# Designing a nanobody against a chalcone isomerase domain-containing protein

The target is a chalcone isomerase domain-containing protein from Pseudomonadaceae.

Target sequence: MKPLALFMTLILALPATASPSSLTLFGEGTASYLLVRVYDARLYAPAQTPVDRLLDQHTPRRLSLEYRVAIDRADIETAAWRTLERQHDSTRLAALRPAIDQLHGAMQSVQPGDRYLLEYQGDGTLELYFNEQPVIRLQNPELAEVYFGIWLGEPPLSPRLRAQLIGRR

Starting nanobody, numbered sequentially along the chain: QVKLEESGGGLVQAGGSLRLSCAASGRSISTFDTGWFRQTPGKERELVAAIVKFGVLTHYADSVKGRFTISRDNAKSTVYLQMNSLKPEDTAVYYCAARDDSSPDWYWGPGTQVTVSS

Structure prediction before any mutation:
Amino acid sequence: MKPLALFMTLILALPATASPSSLTLFGEGTASYLLVRVYDARLYAPAQTPVDRLLDQHTPRRLSLEYRVAIDRADIETAAWRTLERQHDSTRLAALRPAIDQLHGAMQSVQPGDRYLLEYQGDGTLELYFNEQPVIRLQNPELAEVYFGIWLGEPPLSPRLRAQLIGRR
Amino acid sequence: QVKLEESGGGLVQAGGSLRLSCAASGRSISTFDTGWFRQTPGKERELVAAIVKFGVLTHYADSVKGRFTISRDNAKSTVYLQMNSLKPEDTAVYYCAARDDSSPDWYWGPGTQVTVSS
């Protein structure tokens, strides 16, 4: 009786060491105004992040926007500024203006299907991607708090979208 | 409370123009999303044009794009719809609508009739 060749599949059973701050889908929704669907949004953050810590300067986070309509860059900037001016006093915004202007200067007009991705790494690094291409990287933890606040702060750009982003998934 | 009242409807010949106005009273509409809807008998009310997000984003139904223009004057609390190159198919009751995004409430005007004759 010939011994059957033992197929030893060497399975390297390595314990999966999870990254300390791996991001998961936190919530998603659609920005709609008078039934006009403008973009789909997805928020990513570390598992079990409390809602009141989503804007913490040590909390990594990612927001993706996929547009359903064309919007001129100037209109994107105006909506952002009007939201920020409702959220913050003029002294704070004046201090952040150079950084906000750099971020806005890297933006372009969108068409249906275009995607922006805003990513904060939790270490002060803020990055913007347009259609998967990096367009700017800034070292500014306060800007990351303030700019994500457009969607997640009070009063947000869209209260209904904020509820979808932070609510049940 | 916001109260909306449309004006400027009427009878017009095909190819003509009308300008609808929607006066808002009770509150400033500067932070409201505002727009125009229309309804023909036996059909659902449909969006015609919207001016949203602090007045910076406009949107049009495909059937009116290039012929209709929405605008807003926050100082007068008034929303306008300029309707050019009117067609018989544009015949409807036109409704002004407003919504504050922080509230589930919709505000509607009583509507104004637009009739486009052949």
């Amino acid at each position: 009786m010939k011994p059957l060749a033992l197929f030893m599949t060497l399975i390297l059973a390595l314990p999966a060491t999870a990254s300390p701050s791996s991001l998961t889908l936190f919530g998603e929704g659609t920005a709609s105004y008078l039934l006009v669907r403008v973009y789909d949004a997805r928020l990513y953050a570390p598992a079990q992040t409390p809602v009141d810590r989503l804007l913490d300067q040590h909390t990594p986070r990612r927001l993706s926007l996929e547009y359903r309509v064309a919007i001129d860059r100037a209109d994107i900037e105006t909506a952002a500024w009007r939201t920020l001016e409702r959220q913050h006093d003029s002294t704070r915004l004046a201090a952040l203006r150079p950084a906000i202007d750099q971020l806005h200067g890297a933006m372009q007009s969108v068409q249906p299907g275009d995607r922006y991705l805003l990513e904060y790494q939790g270490d002060g690094t803020l990055e913007l991607y347009f259609n998967e291409q990096p367009v700017i990287r800034l070292q500014n933890p306060e800007l990351a708090e303030v700019y994500f606040g457009i969607w997640l702060g009070e009063p947000p750009l869209s209260p209904r979208l904020r509820a979808q982003l932070i609510g049940r998934r | 409370q916001v109260k909306l009242e449309e004006s400027g409807g009427g009878l017009v010949q095909a190819g003509g123009s009308l300008r609808l106005s929607c006066a808002a009273s009770g509150r400033s509409i500067s932070t409201f999303d505002t727009g125009w809807f229309r309804q023909t008998p036996g059909k659902e009310r449909e969006l015609v044009a919207a001016i949203v997000k602090f007045g910076v984003l406009t949107h049009y139904a495909d059937s009116v794009k290039g012929r209709f223009t929405i605008s807003r004057d926050n100082a007068k609390s008034t929303v306008y719809l300029q309707m050019n190159s009117l067609k018989p198919e544009d015949t409807a009751v036109y409704y002004c609508a407003a919504r504050d995004d922080s509230s589930p409430d919709w505000y509607w005007g009583p509507g104004t009739q637009v009739t486009v004759s052949s």

All structures and shifts in binding described here are predictions, not measurements.

## 1. Positions 34, 54 and 99

The first candidate changes the binder's T to P at position 34, F to L at position 54 and R to Y at position 99, and its predicted binding is severely impaired. It cannot be placed reliably on the target, so its contacts are unknown. Proline may distort the backbone of CDR1, but the changes cannot be separated. The starting design remains the incumbent.

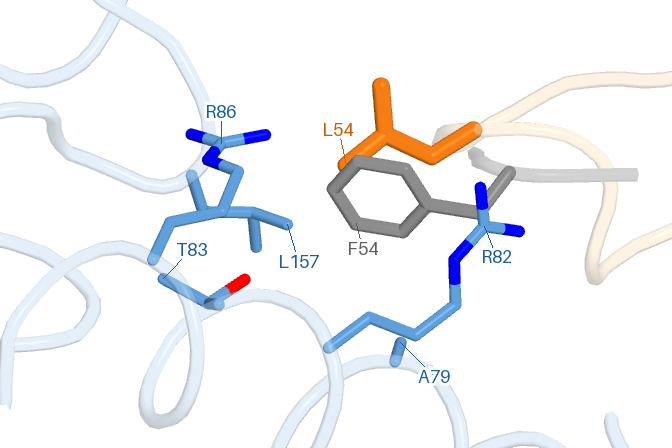
F to L at position 54, with the old side chain in gray, the new one in orange and target residues, including R82, R86 and L157, in blue. In every panel, a dashed line is a polar contact in that particular model; the text follows the consensus of the predictions, so the two can differ.

## 2. Positions 99 and 102

The variant with R to I at position 99 and S to L at position 102 is predicted to bind more weakly than the incumbent. In CDR3, I99 gains contact with target L34, and L102 reaches target P155 as well as P159. However, binder D101 loses target Y33 and its hydrogen bond to S158, gaining a salt bridge to R86. That rearrangement may outweigh the added hydrophobic contact.

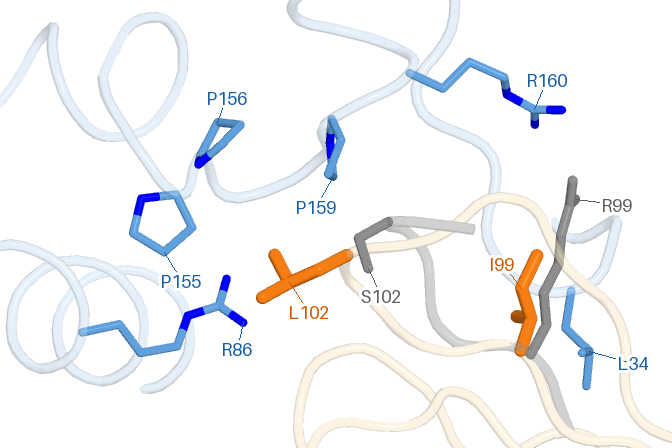
R to I at position 99 and S to L at position 102, near target L34, P155, P159 and R160.

## 3. Position 54

For F to L at position 54 alone, computed binding is lower. This CDR2 residue keeps its backbone hydrogen bond to target R82 but no longer lies against R82 and R86. In this setting, a flat aromatic ring seems to suit those helical arginines better than leucine does.

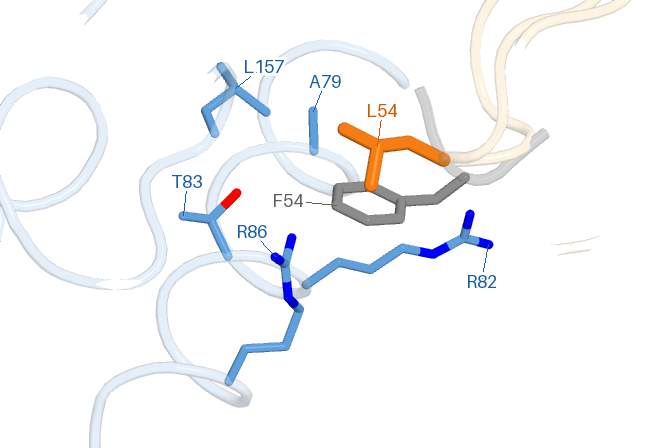
F to L at position 54, beside target R82, R86 and L157.

## 4. Position 52

The binder with V to I at position 52 is expected to bind more avidly than the incumbent. The slightly longer CDR2 side chain keeps target Y33 and L34 and also reaches V36, probably filling a little more of this hydrophobic surface. The change is carried forward.

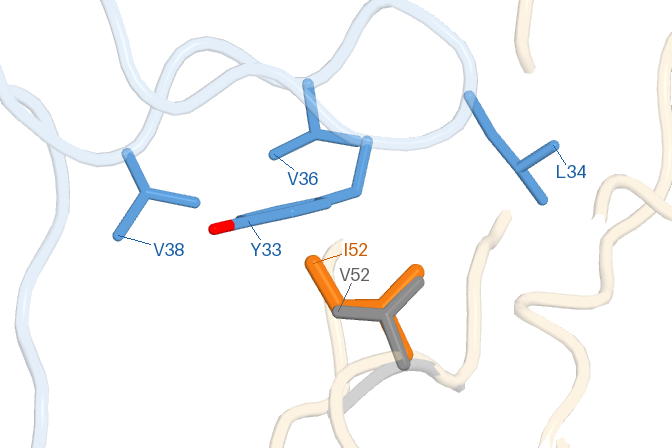
V to I at position 52, with target Y33, L34, V36 and V38.

## 5. Position 99

With R to Q at position 99, modelled binding is essentially unchanged. Binder R99 rests against target R160 despite their like charges, whereas glutamine only grazes R160 and L34. Relief of repulsion may be offset by lost contact. The incumbent stays.

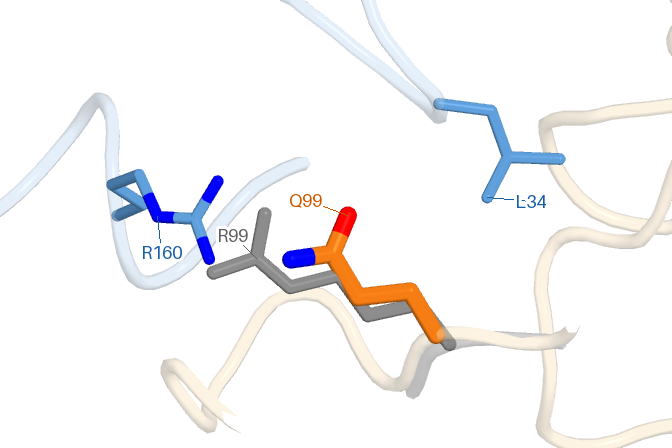
R to Q at position 99, near target L34 and R160.

## 6. Positions 35, 50 and 101

Changing G to R at position 35, A to P at position 50 and D to H at position 101 is predicted to weaken binding greatly. No dependable bound structure emerges. The candidate gives up an aspartate that forms a salt bridge with target R160 and a hydrogen bond with S158. Arginine and proline could also disturb the fold where small residues sat, so the cause is unresolved.

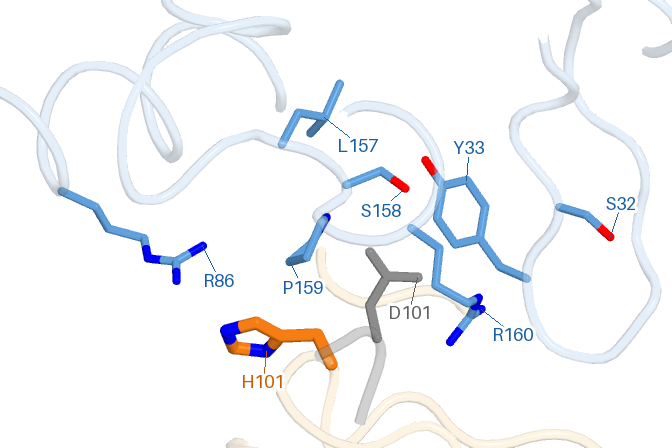
D to H at position 101, overlaid on the earlier design's pose, near target Y33, S158, P159 and R160.

## 7. Positions 53, 54 and 99

For K to I at position 53, F to L at position 54 and R to Q at position 99, predicted binding is higher. Binder I53 gives up lysine's hydrogen bond to the target L157 backbone and sits against Y33 and V38. Binder L54 contacts target R82, R86 and L157 and makes a backbone hydrogen bond to R82, while binder V56 gains target A79 and R82.

Earlier, L54 alone is unfavorable and Q99 alone is neutral, which suggests that I53, or the combination, lets CDR2 settle more snugly. All three changes enter the incumbent.

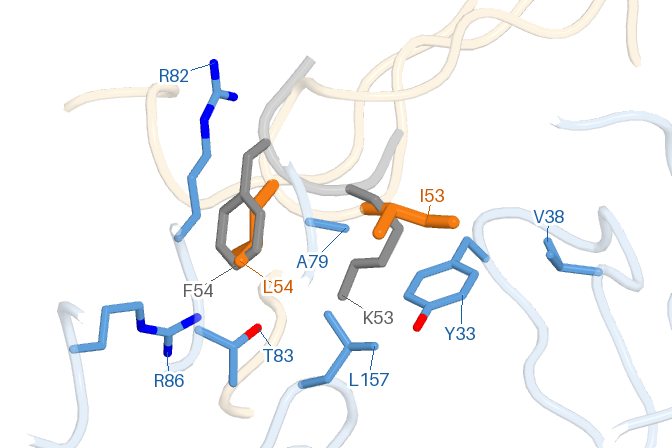
K to I at position 53 and F to L at position 54, with target Y33, V38, R82, R86 and L157.

## 8. Position 99

The binder with Q to D at position 99 is expected to bind about as avidly as the incumbent. Aspartate forms a salt bridge with target R160, but binder I52 loses target L34. The charge pair may barely repay the cost of shedding water, and Q99 stays.

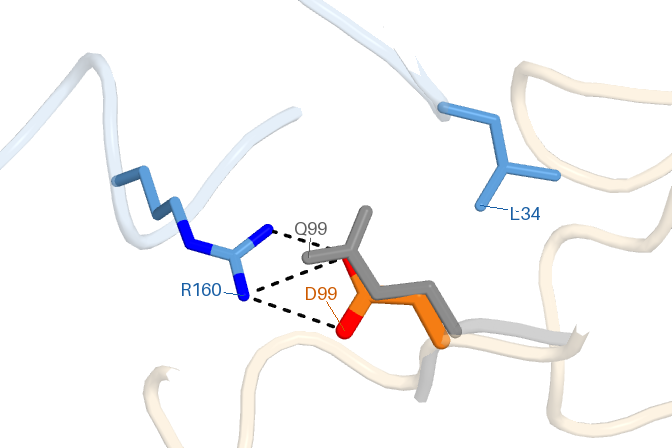
Q to D at position 99, beside target L34 and R160.

## 9. Positions 33 and 99

With D to I at position 33 and Q to E at position 99, predicted binding is impaired. Binder E99 pairs with target R160 and hydrogen-bonds to the L34 backbone, and I33 in CDR1 keeps target Y33 and L34. Yet binder I52 loses target L34 and V36, a loss that the new polar contacts apparently fail to cover.

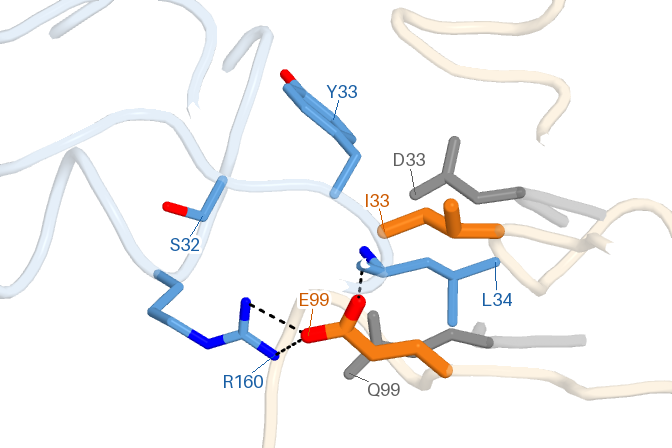
D to I at position 33 and Q to E at position 99, with target Y33, L34 and R160.

## 10. Positions 52, 99 and 106

The variant with I to Y at position 52, Q to D at position 99 and W to I at position 106 is predicted to bind more weakly than the incumbent. Binder Y52 trades target L34 and V36 for V38, and I106 in CDR3 keeps target L34 but loses L35. Since D99 alone is neutral, poorer hydrophobic fit at the other positions is the likelier cause.

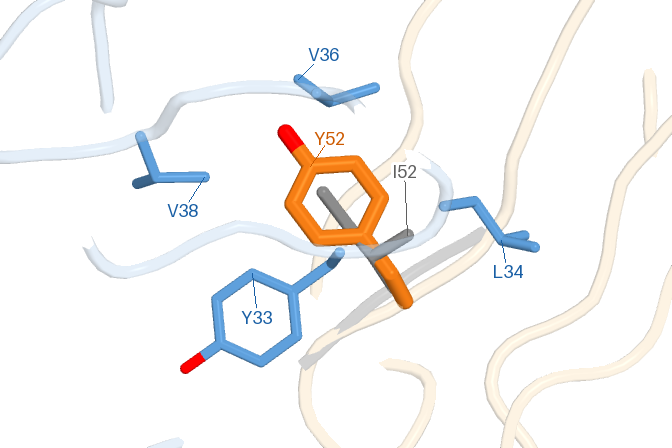
I to Y at position 52, among target Y33, L34, V36 and V38.

## 11. Position 103

For S to R at position 103, computed binding holds steady. The CDR3 serine only brushes target R160, while arginine hydrogen-bonds to it through the binder's backbone. The long side chain itself seems to add little, and the change is not kept.

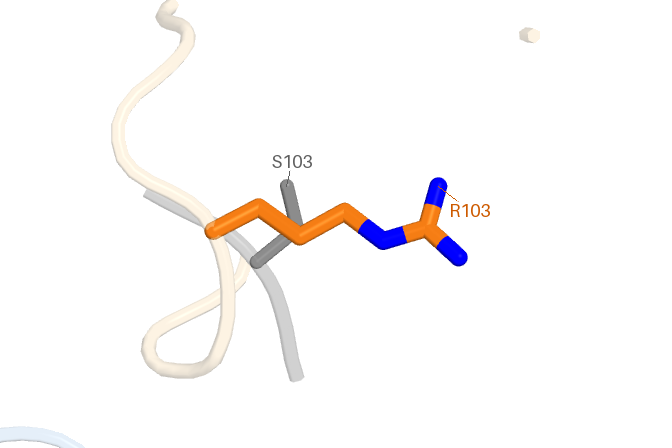
S to R at position 103, with no target residue near enough to be drawn.

## 12. Positions 33, 53 and 104

The binder with D to F at position 33, I to L at position 53 and P to R at position 104 is expected to bind far less avidly than the incumbent. Binder L53 swaps target V38 for L157, and binder I52 loses target L34. Binder R104 hydrogen-bonds to the target S32 backbone but brings positive charge close to R160. Both that repulsion and the bulk of F33 may contribute.

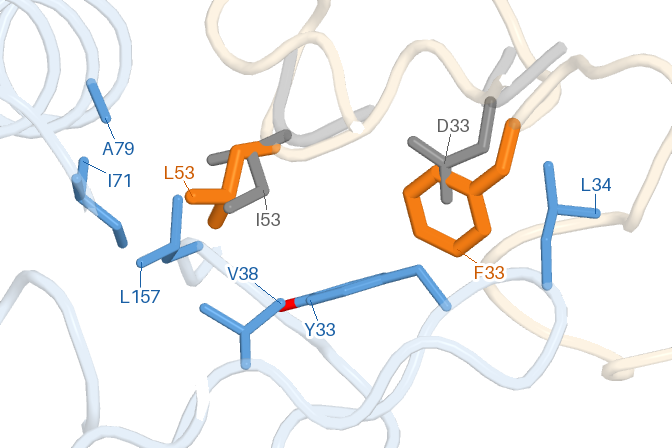
D to F at position 33 and I to L at position 53, near target Y33, L34, V38 and L157.

## 13. Position 33

With D to W at position 33, modelled binding is severely impaired. Tryptophan touches target Y33 and L34, just as aspartate does, while binder I52 loses target L34. This isolated change suggests that the site has little room for a large ring.

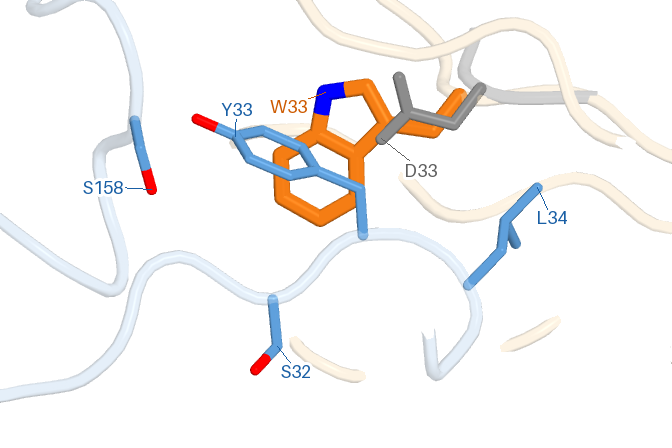
D to W at position 33, beside target S32, Y33, L34 and S158.

## 14. Position 56

The variant with V to N at position 56 is predicted to show much weaker binding than the incumbent. Valine nestles against the target helix at D75, T78, A79 and R82, whereas asparagine scarcely reaches D75. Binder I53 also loses target Y33 and V38, and binder L54 loses its hydrogen bond to target R82. The compact, nonpolar valine appears to hold CDR2 in place.

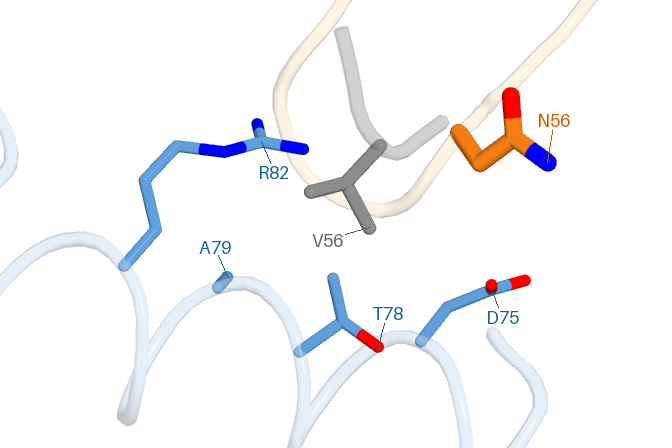
V to N at position 56, with target D75, T78, A79 and R82.

## 15. Positions 34, 101 and 104

For T to L at position 34, D to E at position 101 and P to L at position 104, predicted binding is about level. Binder E101 exchanges the incumbent's salt bridge with target R86 for contact with Y33, and binder L104 meets target R160. Binder position 34 remains peripheral. Gains and losses may cancel, and the incumbent stays.

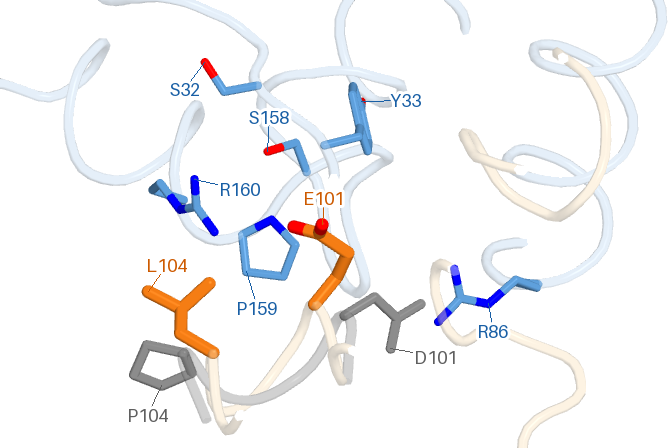
D to E at position 101 and P to L at position 104, near target Y33, R86 and R160.

## 16. Positions 33, 34 and 101

The binder with D to Y at position 33, T to Y at position 34 and D to Q at position 101 is expected to bind far less avidly than the incumbent. Neither tyrosine finds a new partner, and neutral Q101 loses the salt bridge to target R86. The result fits crowding at binder position 33, though the other changes may share the blame.

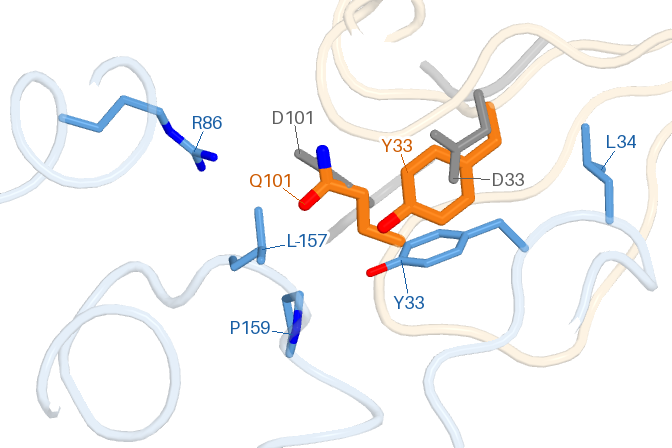
D to Y at position 33 and D to Q at position 101, with target Y33, L34, R86 and P159.

## 17. Positions 33 and 52

With D to E at position 33 and I to R at position 52, computed binding is greatly impaired. Both residues keep target Y33 but lose L34, and R52 also loses target V36. Binder I53 comes away from target Y33 and V38. Despite new backbone hydrogen bonds elsewhere, long charged side chains seem poorly suited to this hydrophobic patch.

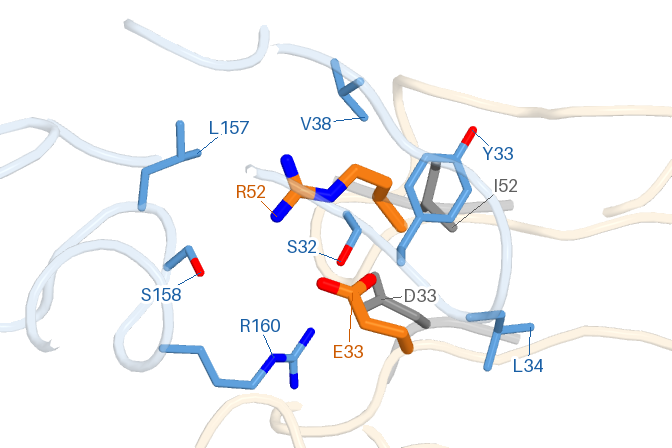
D to E at position 33 and I to R at position 52, near target Y33, L34 and V38.

## 18. Positions 33 and 106

The variant with D to N at position 33 and W to I at position 106 is predicted to bind more strongly than the incumbent. Binder N33 keeps target Y33 and L34, and binder I106 keeps target L34 and L35. Binder Q99 now touches target L34 and hydrogen-bonds to its backbone, and binder P104 meets target R160, although binder I52 loses target L34.

Asparagine preserves aspartate's size without placing a charge against nonpolar residues, which may help, but neither change is tested alone. Both are kept.

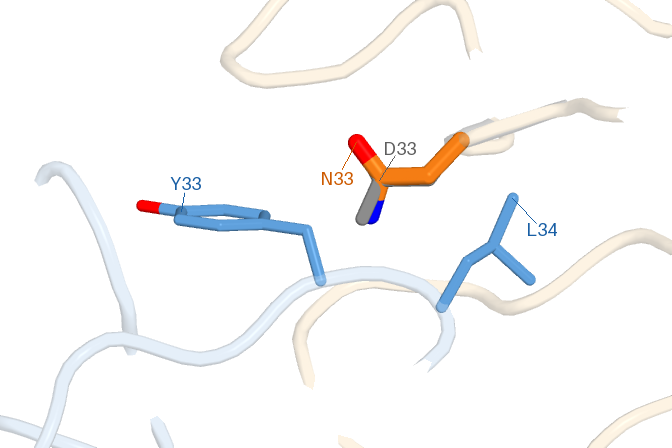
D to N at position 33, beside target Y33 and L34.

## The final design and what the target wants

Candidate 18 is the best overall, with predicted binding far better than the starting design's and a confidently modelled interface. It carries N33, I52, I53, L54, Q99 and I106.

Final sequence: QVKLEESGGGLVQAGGSLRLSCAASGRSISTFNTGWFRQTPGKERELVAAIIILGVLTHYADSVKGRFTISRDNAKSTVYLQMNSLKPEDTAVYYCAAQDDSSPDIYWGPGTQVTVSS

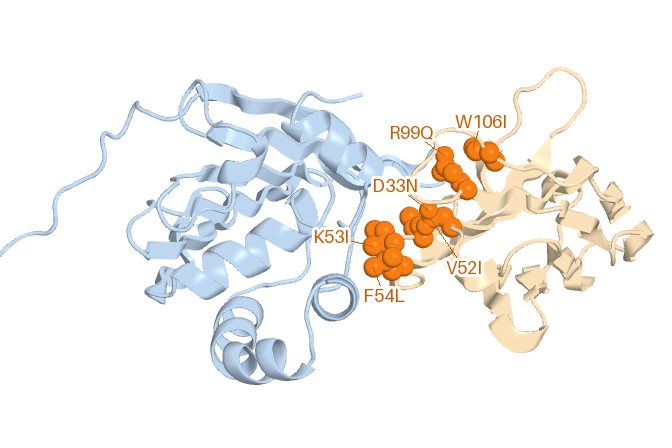
The whole final complex, with the target in pale blue, the binder in pale orange and side chains that differ from the start as orange spheres.

The predictions favor medium-sized hydrophobic side chains over the target patch of Y33, L34, L35, V36 and V38. Binder I52, I53 and I106 cover it, supported by H59 and framework residues F37 and L47. Of these isoleucines, only I52 shows its benefit in isolation. Against the target helix, the models favor compact, nonpolar V56, while leucine at binder position 54 succeeds only alongside I53 and Q99.

At binder position 33, the predictions prefer a small polar residue such as asparagine or aspartate. Position 99 accepts glutamine, arginine or aspartate, and adding a salt bridge from there to target R160 brings no clear predicted gain.

The models disfavor aromatic rings at binder position 33 and asparagine at 56. On the weaker evidence of combined changes, they also disfavor isoleucine or glutamate at 33, tyrosine or arginine at 52, arginine at 104 and proline at 34 or 50.